An arginine set among glycines, just where a helix gives way to a loop, is the most distinctive residue of this site on a bacterial glutaredoxin. Beside it lie an exposed strand and a second helix carrying aromatic and acidic side chains.

The target sequence was: MIELYLSEHCPYCVKVRNAMEEMQIPYVLRPVIVRSETPIALELKGRGGKAQVPYLVDPDRNVEMYESDDIIDYVRKHSDALLSE

The starting antibody Fv was: VH: EVQLQESGPSLVKPSQTLSLTCSVTGDTARYMIWSWIRKFPGNKLEYMGYIKRSGETGYHPSLKSRISITRDTSKNQHYLQLSSVTTEDTATYYCANRTGVYWGEGTLVTVSA VL: DIVLTQSPATLSVTPGDSVSLSCRASQSILTLLHWYQQKSHESPRLLIKYASTRLSGIPSRFSGSGSGTDFTLSINSVETEDFGMYFCQQAYGAIWTFGGGTKLEIK

A model of the two together, with the target as the first chain:
Amino acid sequence: MIELYLSEHCPYCVKVRNAMEEMQIPYVLRPVIVRSETPIALELKGRGGKAQVPYLVDPDRNVEMYESDDIIDYVRKHSDALLSE
Amino acid sequence: EVQLQESGPSLVKPSQTLSLTCSVTGDTARYMIWSWIRKFPGNKLEYMGYIKRSGETGYHPSLKSRISITRDTSKNQHYLQLSSVTTEDTATYYCANRTGVYWGEGTLVTVSA
Amino acid sequence: DIVLTQSPATLSVTPGDSVSLSCRASQSILTLLHWYQQKSHESPRLLIKYASTRLSGIPSRFSGSGSGTDFTLSINSVETEDFGMYFCQQAYGAIWTFGGGTKLEIK
């Protein structure tokens, strides 16, 4: 199951959440408080270099990425595989 | 499957700029964050820096004045430039993705007069 | 700034032995620690991510444990293909650092 690092009010995160709802693809939410030193924010900084949202982790395909448009494009391209999990 | 290949000169003179290319293939490669890592004689590994798809970079503080990582999305390539090299920059240079799952084969660069 | 100290520097064993490799961080890095294997003339191979999560395709004889500052890679019943270098790497900061490595060699 994919994981999404998101912040509730971030407009780019809202775009990603709306696309996931449209595609009906389940995901694990990892809630980020940007500019914080919470464990989730620290993990994200280590993953991508910066505690920046939105961020995708697909552990089954060893893929991680920033950028809302890239995330949506990736998930749409792999939607059949993600739904069959 | 993602594949990476480093290329560039194997010998560079002191004070010159070391320039390497990482060529990448694979369906998901274009989304990834790309890193350069080097391995010195004596098996010491040093993370040099990364570049995101947006073009944003992060560099090791000790290299910040000499390093440049850039990319060309149309060619699926990213590049390392290290200026003002000395013999202490002799190492095997790797490109890798940020998750640490995909690595190139590495290329030995010797800095020698 | 985060220094990773690996010990021992060299570990000589007979195939079939079980071993533990240590990595100690200069500050708490939570569980944000990875383990790599590197054999001669090969690129690093990621074995364990986030202290204890084994990557798909890595044999079950490899396991990781620890949190905070003290981390261990365990190999239960070493096989001949396991000889080589092992490195830990912190994933706490934007810029990784690596330990100095442990050489696993045949006795």

All structures here were computed, and each outcome reflects a prediction about the interface rather than a measured affinity. Numbering runs sequentially along each chain, not by an antibody convention. Binder residues are marked heavy-chain or light-chain, and unmarked ones belong to the target.

At the outset, CDR-H3 reached the backbone around that arginine, R47, and the strand at N62 and E64. CDR-H1 and CDR-H2 covered M65, Y66, D70 and Y74, while the light chain lay against the helix from P39 to R47. Each variant was built on and compared with the best design so far, the template.

Carrying heavy-chain T99N in CDR-H3, the binder was predicted to bind better than the starting design. The threonine had rested against E64, whereas the asparagine hydrogen-bonded to the backbone of N62, and neighbouring heavy-chain R98 gained contact with G48. An amide is a natural partner for exposed backbone, which may explain the gain. This variant became the template.

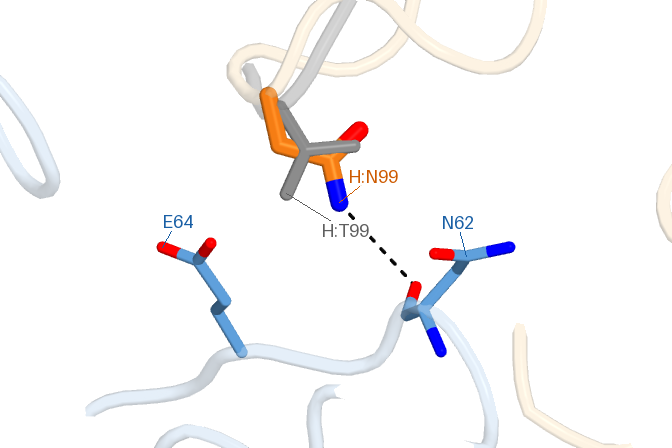
Heavy-chain T99N beside target N62 and E64, with the old side chain in gray, the new one in orange and target residues in blue. Only one of the repeated predictions is pictured each time, with dashes for its possible hydrogen bonds; a bond that most other predictions lack is treated as absent in the text.

Once heavy-chain Y31F and R53L and light-chain Y50F were made, the modelled interaction was severely undermined. No reliable pose emerged, so only the old contacts can be read. Heavy-chain Y31 had hydrogen-bonded to D73, heavy-chain R53 had formed a salt bridge with D70, and light-chain Y50 in CDR-L2 had hydrogen-bonded to R47. Each change removed a polar group, and their effects could not be separated.

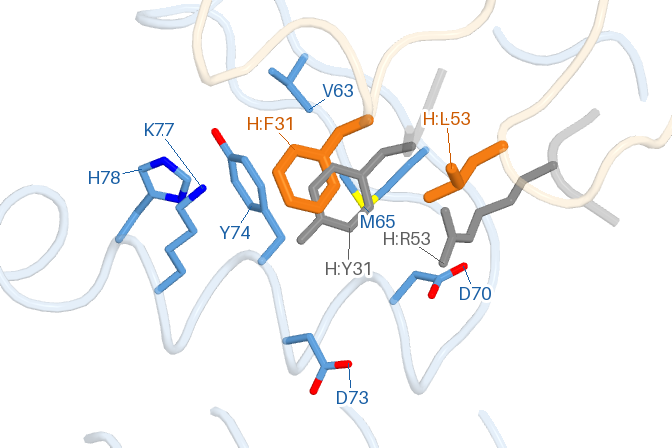
Heavy-chain Y31F and R53L, with target residues including M65, D70, D73 and Y74.

Heavy-chain Y31F with light-chain G93P left the predicted hold on the target far looser, again without a trustworthy pose. The CDR-H1 tyrosine had lain against M65, D70 and Y74, and the CDR-L3 glycine had only grazed K45 and G46. Losing the hydroxyl that reached D73 was common to this variant and the previous one, which makes it a suspect, but proline could also have distorted its loop.

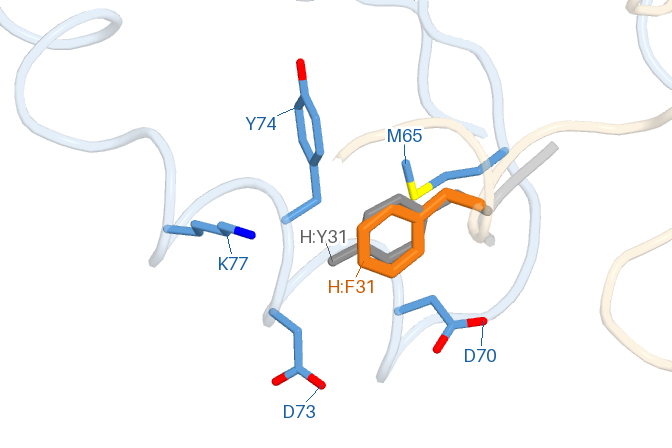
Heavy-chain Y31F near target M65, D70, D73, Y74 and K77.

According to the structural model, light-chain Y92L and W96F, both in CDR-L3, increased binding. The leucine kept the tyrosine's contact with L42, which light-chain L30 now also touched. The phenylalanine lay against G46, where the tryptophan had donated a backbone hydrogen bond. Heavy-chain N99 lost its backbone bond too, so better nonpolar fit plausibly outweighed the polar losses. Both changes were carried forward.

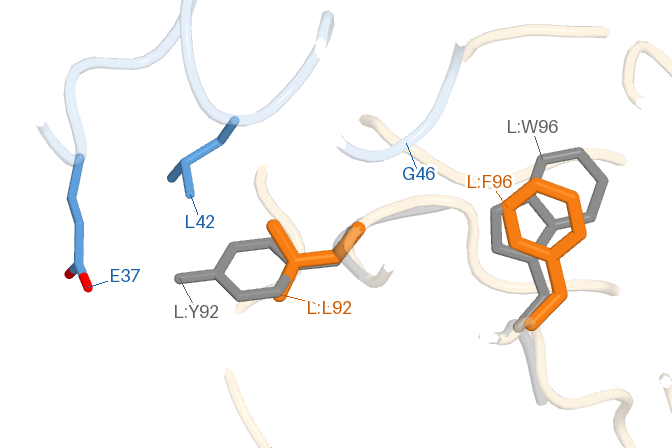
Light-chain Y92L and W96F with target E37, L42 and G46.

Heavy-chain E56N, R98L and V101N together were predicted to reduce affinity sharply, and the binder could not be placed with confidence. In the template, the CDR-H2 glutamate paired with K50, the CDR-H3 arginine bonded to the backbone of G46 and R47, and the valine touched N62. Carbonyls at a helix end suit arginine, and leucine offers them no donor, though any of these changes could have contributed.

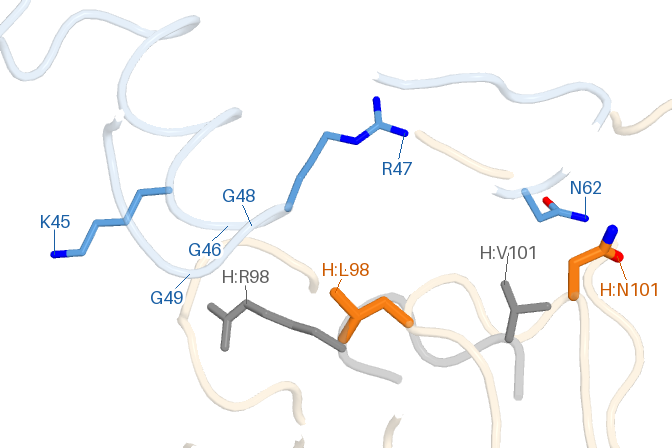
Heavy-chain R98L and V101N, with the target's K45 to G49 segment and N62.

With heavy-chain T28W and K52L and light-chain A91V, the binder was expected to bind better than the template. In CDR-H1, the threonine had touched only V63, while the tryptophan spread across R61, V63, Y74, H78 and A81. Heavy-chain Y31 moved its hydrogen bond from D73 to H78. The CDR-H2 leucine kept the lysine's contact with Y66 but not its bond to Q52, and light-chain position 91 still only brushed G46. The broad indole contact looked the likeliest contributor, and all three changes entered the template.

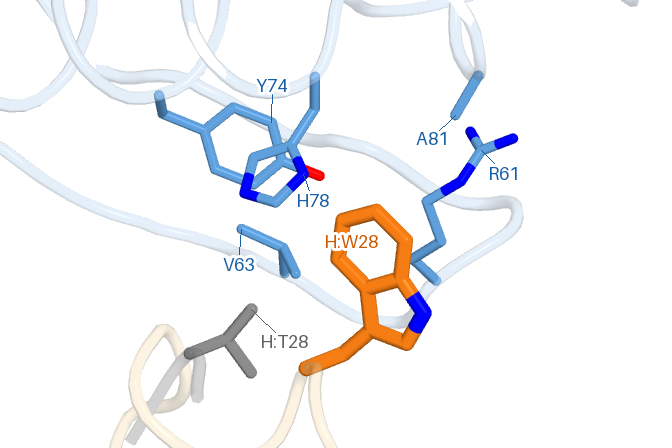
Heavy-chain T28W with target R61, V63, Y74, H78 and A81.

After heavy-chain Y31L, L52Y and V101I were introduced, the computed interaction was much weaker. Leucine at heavy-chain position 31 retained M65 but gave up V63, Y74 and the hydrogen bond to H78. The new tyrosine added contacts with G48 and K50, including a bond to the G48 backbone. The isoleucine still met N62, though heavy-chain N99 lost a side-chain bond it had formed there. The gains in CDR-H2 apparently could not offset these losses.

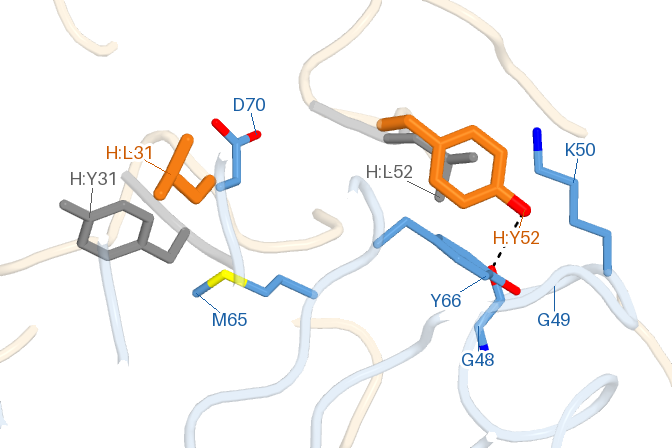
Heavy-chain Y31L and L52Y near target G48, K50, M65 and Y66, with the old binder laid onto the new pose.

Heavy-chain R53Q and V101I with light-chain Y50L loosened the predicted grip greatly. The arginine, by now resting on M65, gave way to a glutamine that bonded to D70 and the Y66 backbone. However, the light-chain leucine scarcely reached E43 and R47, which the tyrosine had covered, and heavy-chain Y31 lost H78. The isoleucine stayed on N62, again accompanied by loss of the heavy-chain N99 bond, so it may have crowded that corner.

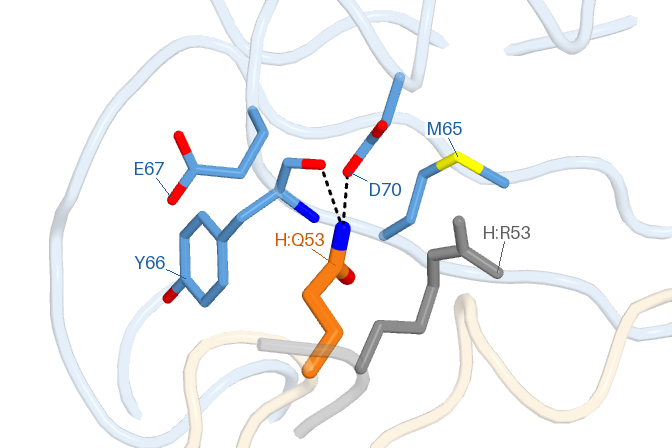
Heavy-chain R53Q with target M65, Y66, E67 and D70.

In the model, heavy-chain V101S with light-chain L92K and G93Q left binding essentially unaffected. The serine largely withdrew from N62, and the glutamine made only glancing contact with G46. The lysine lay on L42 as the leucine had, presumably through its aliphatic stem. Heavy-chain Y31 gained a backbone hydrogen bond with E64, which may have balanced a small loss. The template stayed as it was.

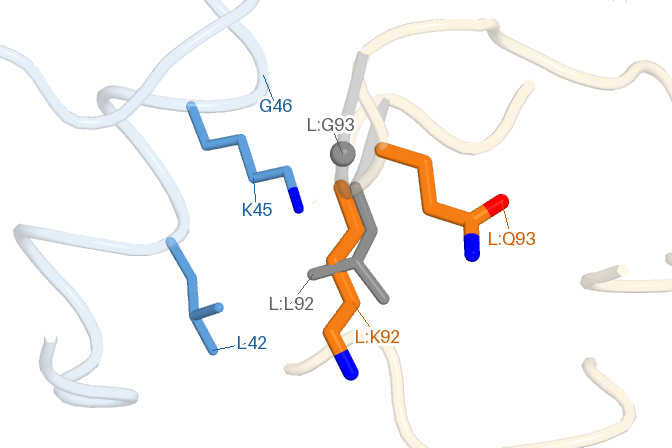
Light-chain L92K and G93Q with target L42, K45 and G46.

Heavy-chain R53V with light-chain V91A and G93S was predicted to enhance affinity. The valine took over the arginine's contact with M65, a nonpolar partner well suited to it. Light-chain position 91, back to its original alanine, and the new serine were both marginal to G46. Heavy-chain Y31 paired its backbone with that of E64, and heavy-chain I33 settled against the same residue. CDR-H1 may have seated better on the strand, though no single change can be credited. This became the template.

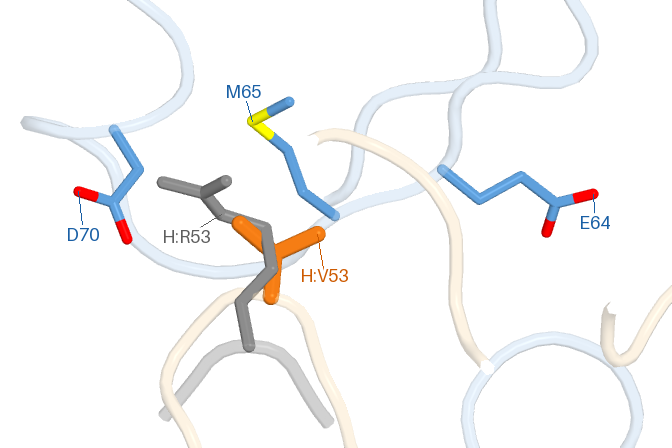
Heavy-chain R53V with target E64, M65 and D70.

Carrying heavy-chain W28T alone, the binder was predicted to bind worse. The threonine kept V63 but could not reach R61, Y74 or H78. Heavy-chain Y31 lost its bonds to H78 and the E64 backbone and returned to D73, with which heavy-chain R30 also formed a salt bridge. This reversion isolated the tryptophan's value, and suggested that it both covered surface and positioned the rest of the loop.

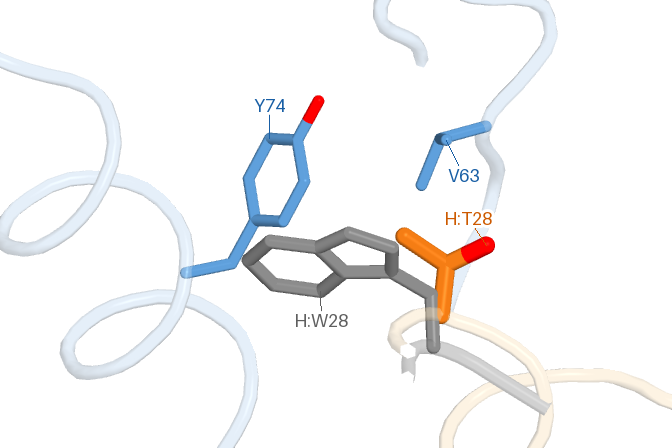
Heavy-chain W28T near target V63 and Y74, with the old binder laid onto the new pose.

Once heavy-chain L52V was made, the modelled interaction was about as strong as before. Valine touched Y66 just as leucine had, so either aliphatic side chain seemed adequate against that ring. Heavy-chain E56 came close to the like-charged E67 and light-chain Y50 lost contact with R47, without evident cost. The template kept its leucine.

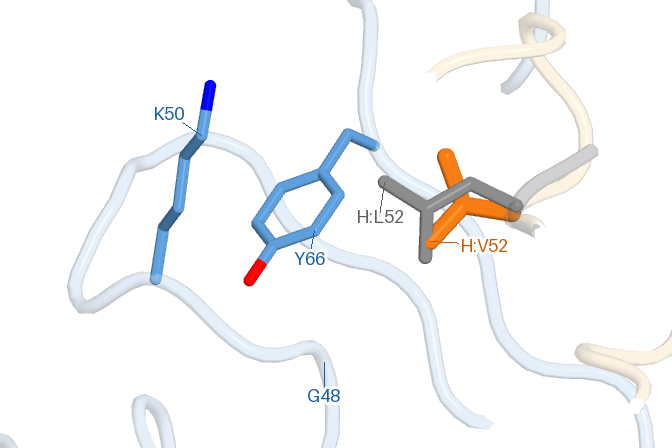
Heavy-chain L52V with target G48, K50 and Y66.

Light-chain Y50F left the predicted hold much as it was. The phenylalanine stayed against R47 and let go of E43. The tyrosine no longer made its early hydrogen bond in this template, so its hydroxyl was probably dispensable while a ring still faced the arginine. The change was not adopted.

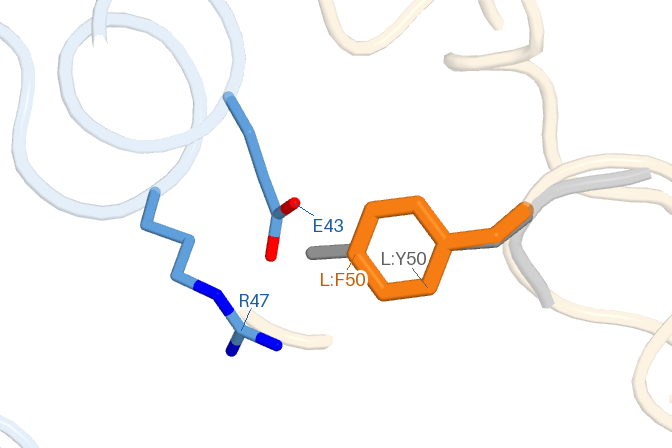
Light-chain Y50F with target E43 and R47.

According to the model, heavy-chain I33K in CDR-H1 greatly decreased binding. The isoleucine had simply rested on E64. The lysine formed a salt bridge with it, bonded to its backbone and to Y55, and touched G48. Yet heavy-chain Y31 lost its backbone pairing with E64, heavy-chain V53 left M65, and heavy-chain R98 no longer lay against R47. A long, charged side chain in the middle of the interface probably cost more in desolvation and displaced neighbours than its new bonds repaid.

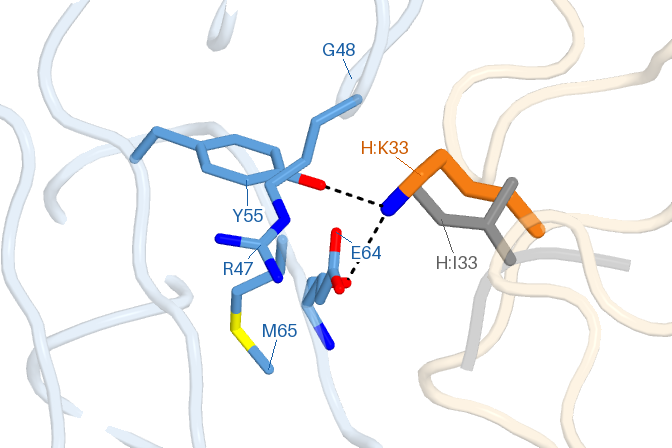
Heavy-chain I33K with target R47, G48, Y55, E64 and M65.

Heavy-chain W28V and R98Q were predicted to lower affinity substantially. The valine reached V63 and Y74 but not R61 or H78, and heavy-chain Y31 lost V63, Y74 and its backbone bond to E64. The glutamine kept the arginine's bond to the G46 backbone but lost R47. The drop exceeded that for heavy-chain W28T, hinting that the arginine mattered too, although it was never changed alone.

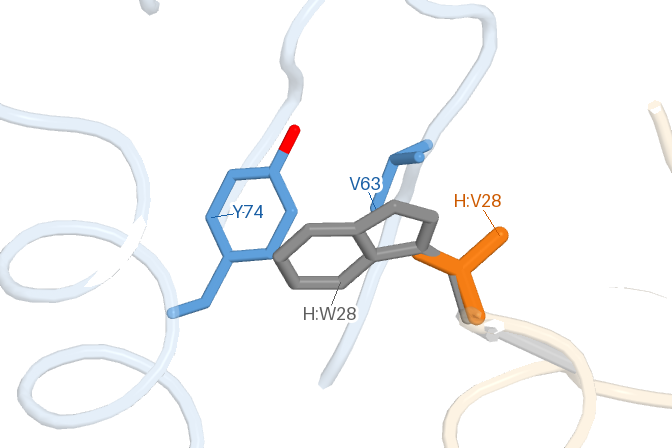
Heavy-chain W28V near target V63 and Y74, with the old binder laid onto the new pose.

With heavy-chain Y50M and light-chain L92R, the binder was expected to bind like the template. In CDR-H2, methionine skimmed G48 and G49 as lightly as tyrosine had. The arginine preserved the leucine's contact with L42 and added a salt bridge to E37, perhaps too exposed to solvent to be worth much. Neither change was kept.

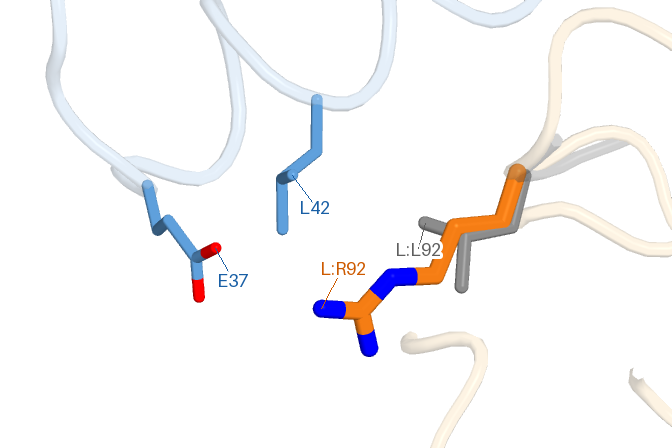
Light-chain L92R with target E37 and L42.

Once heavy-chain Y102H and light-chain L32D were made, the computed interaction was weakened. The CDR-H3 histidine retained the tyrosine's hydrogen bond to N62 but not its packing. In CDR-L1, the leucine had covered L42 and E43, whereas the aspartate hardly reached E43, and light-chain L30 lost P39. A carboxylate is a poor match for a leucine and a glutamate, though the histidine may have shared the blame. The template was retained.

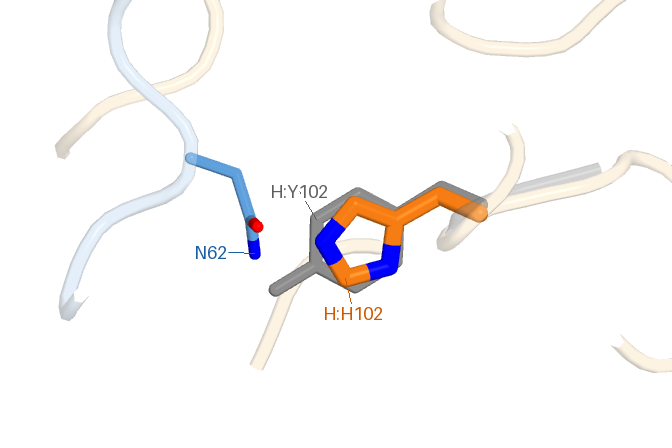
Heavy-chain Y102H with target N62.

The best design overall was the template established by heavy-chain R53V and light-chain V91A and G93S. It had a confidently modelled interface and was predicted to bind far better than the start, from which it differed by heavy-chain T28W, K52L, R53V and T99N and light-chain Y92L, G93S and W96F.

Its sequence was: VH: EVQLQESGPSLVKPSQTLSLTCSVTGDWARYMIWSWIRKFPGNKLEYMGYILVSGETGYHPSLKSRISITRDTSKNQHYLQLSSVTTEDTATYYCANRNGVYWGEGTLVTVSA VL: DIVLTQSPATLSVTPGDSVSLSCRASQSILTLLHWYQQKSHESPRLLIKYASTRLSGIPSRFSGSGSGTDFTLSINSVETEDFGMYFCQQALSAIFTFGGGTKLEIK

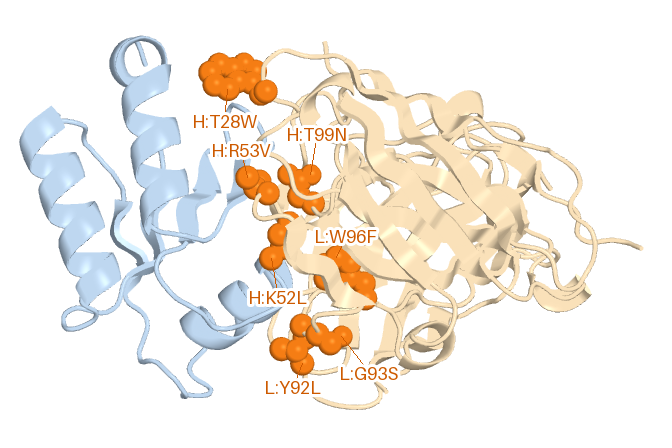
The whole final complex, with the target in pale blue, the binder in pale orange and side chains that differ from the start as orange spheres.

For this target, the predictions favored a large aromatic at heavy-chain position 28, covering R61, V63, Y74 and H78, with tyrosine at heavy-chain 31 bonding to H78 and the E64 backbone. Aliphatic residues suited heavy-chain 33, 52 and 53, against E64, Y66 and M65. The favored polar contacts came from arginine at heavy-chain 98 facing the G46 and R47 backbone and asparagine at heavy-chain 99 facing N62. Heavy-chain Y102 on N62 and heavy-chain E56 on K50 also remained, though neither was tested alone.

On the light chain, the predictions favored leucines at 30 and 32 against the P39 to E43 stretch and an aromatic ring at 50 against R47. Light-chain 92 accepted several side chains able to lie on L42. The clearest things to avoid were shrinking heavy-chain W28 and putting lysine at heavy-chain 33. Replacing heavy-chain Y31 or R98, isoleucine at heavy-chain 101 and an acid at light-chain 32 were also disfavored, but only in combination with other changes. Added hydrogen bonds and salt bridges did not improve predicted binding when they came at the expense of the packing around them.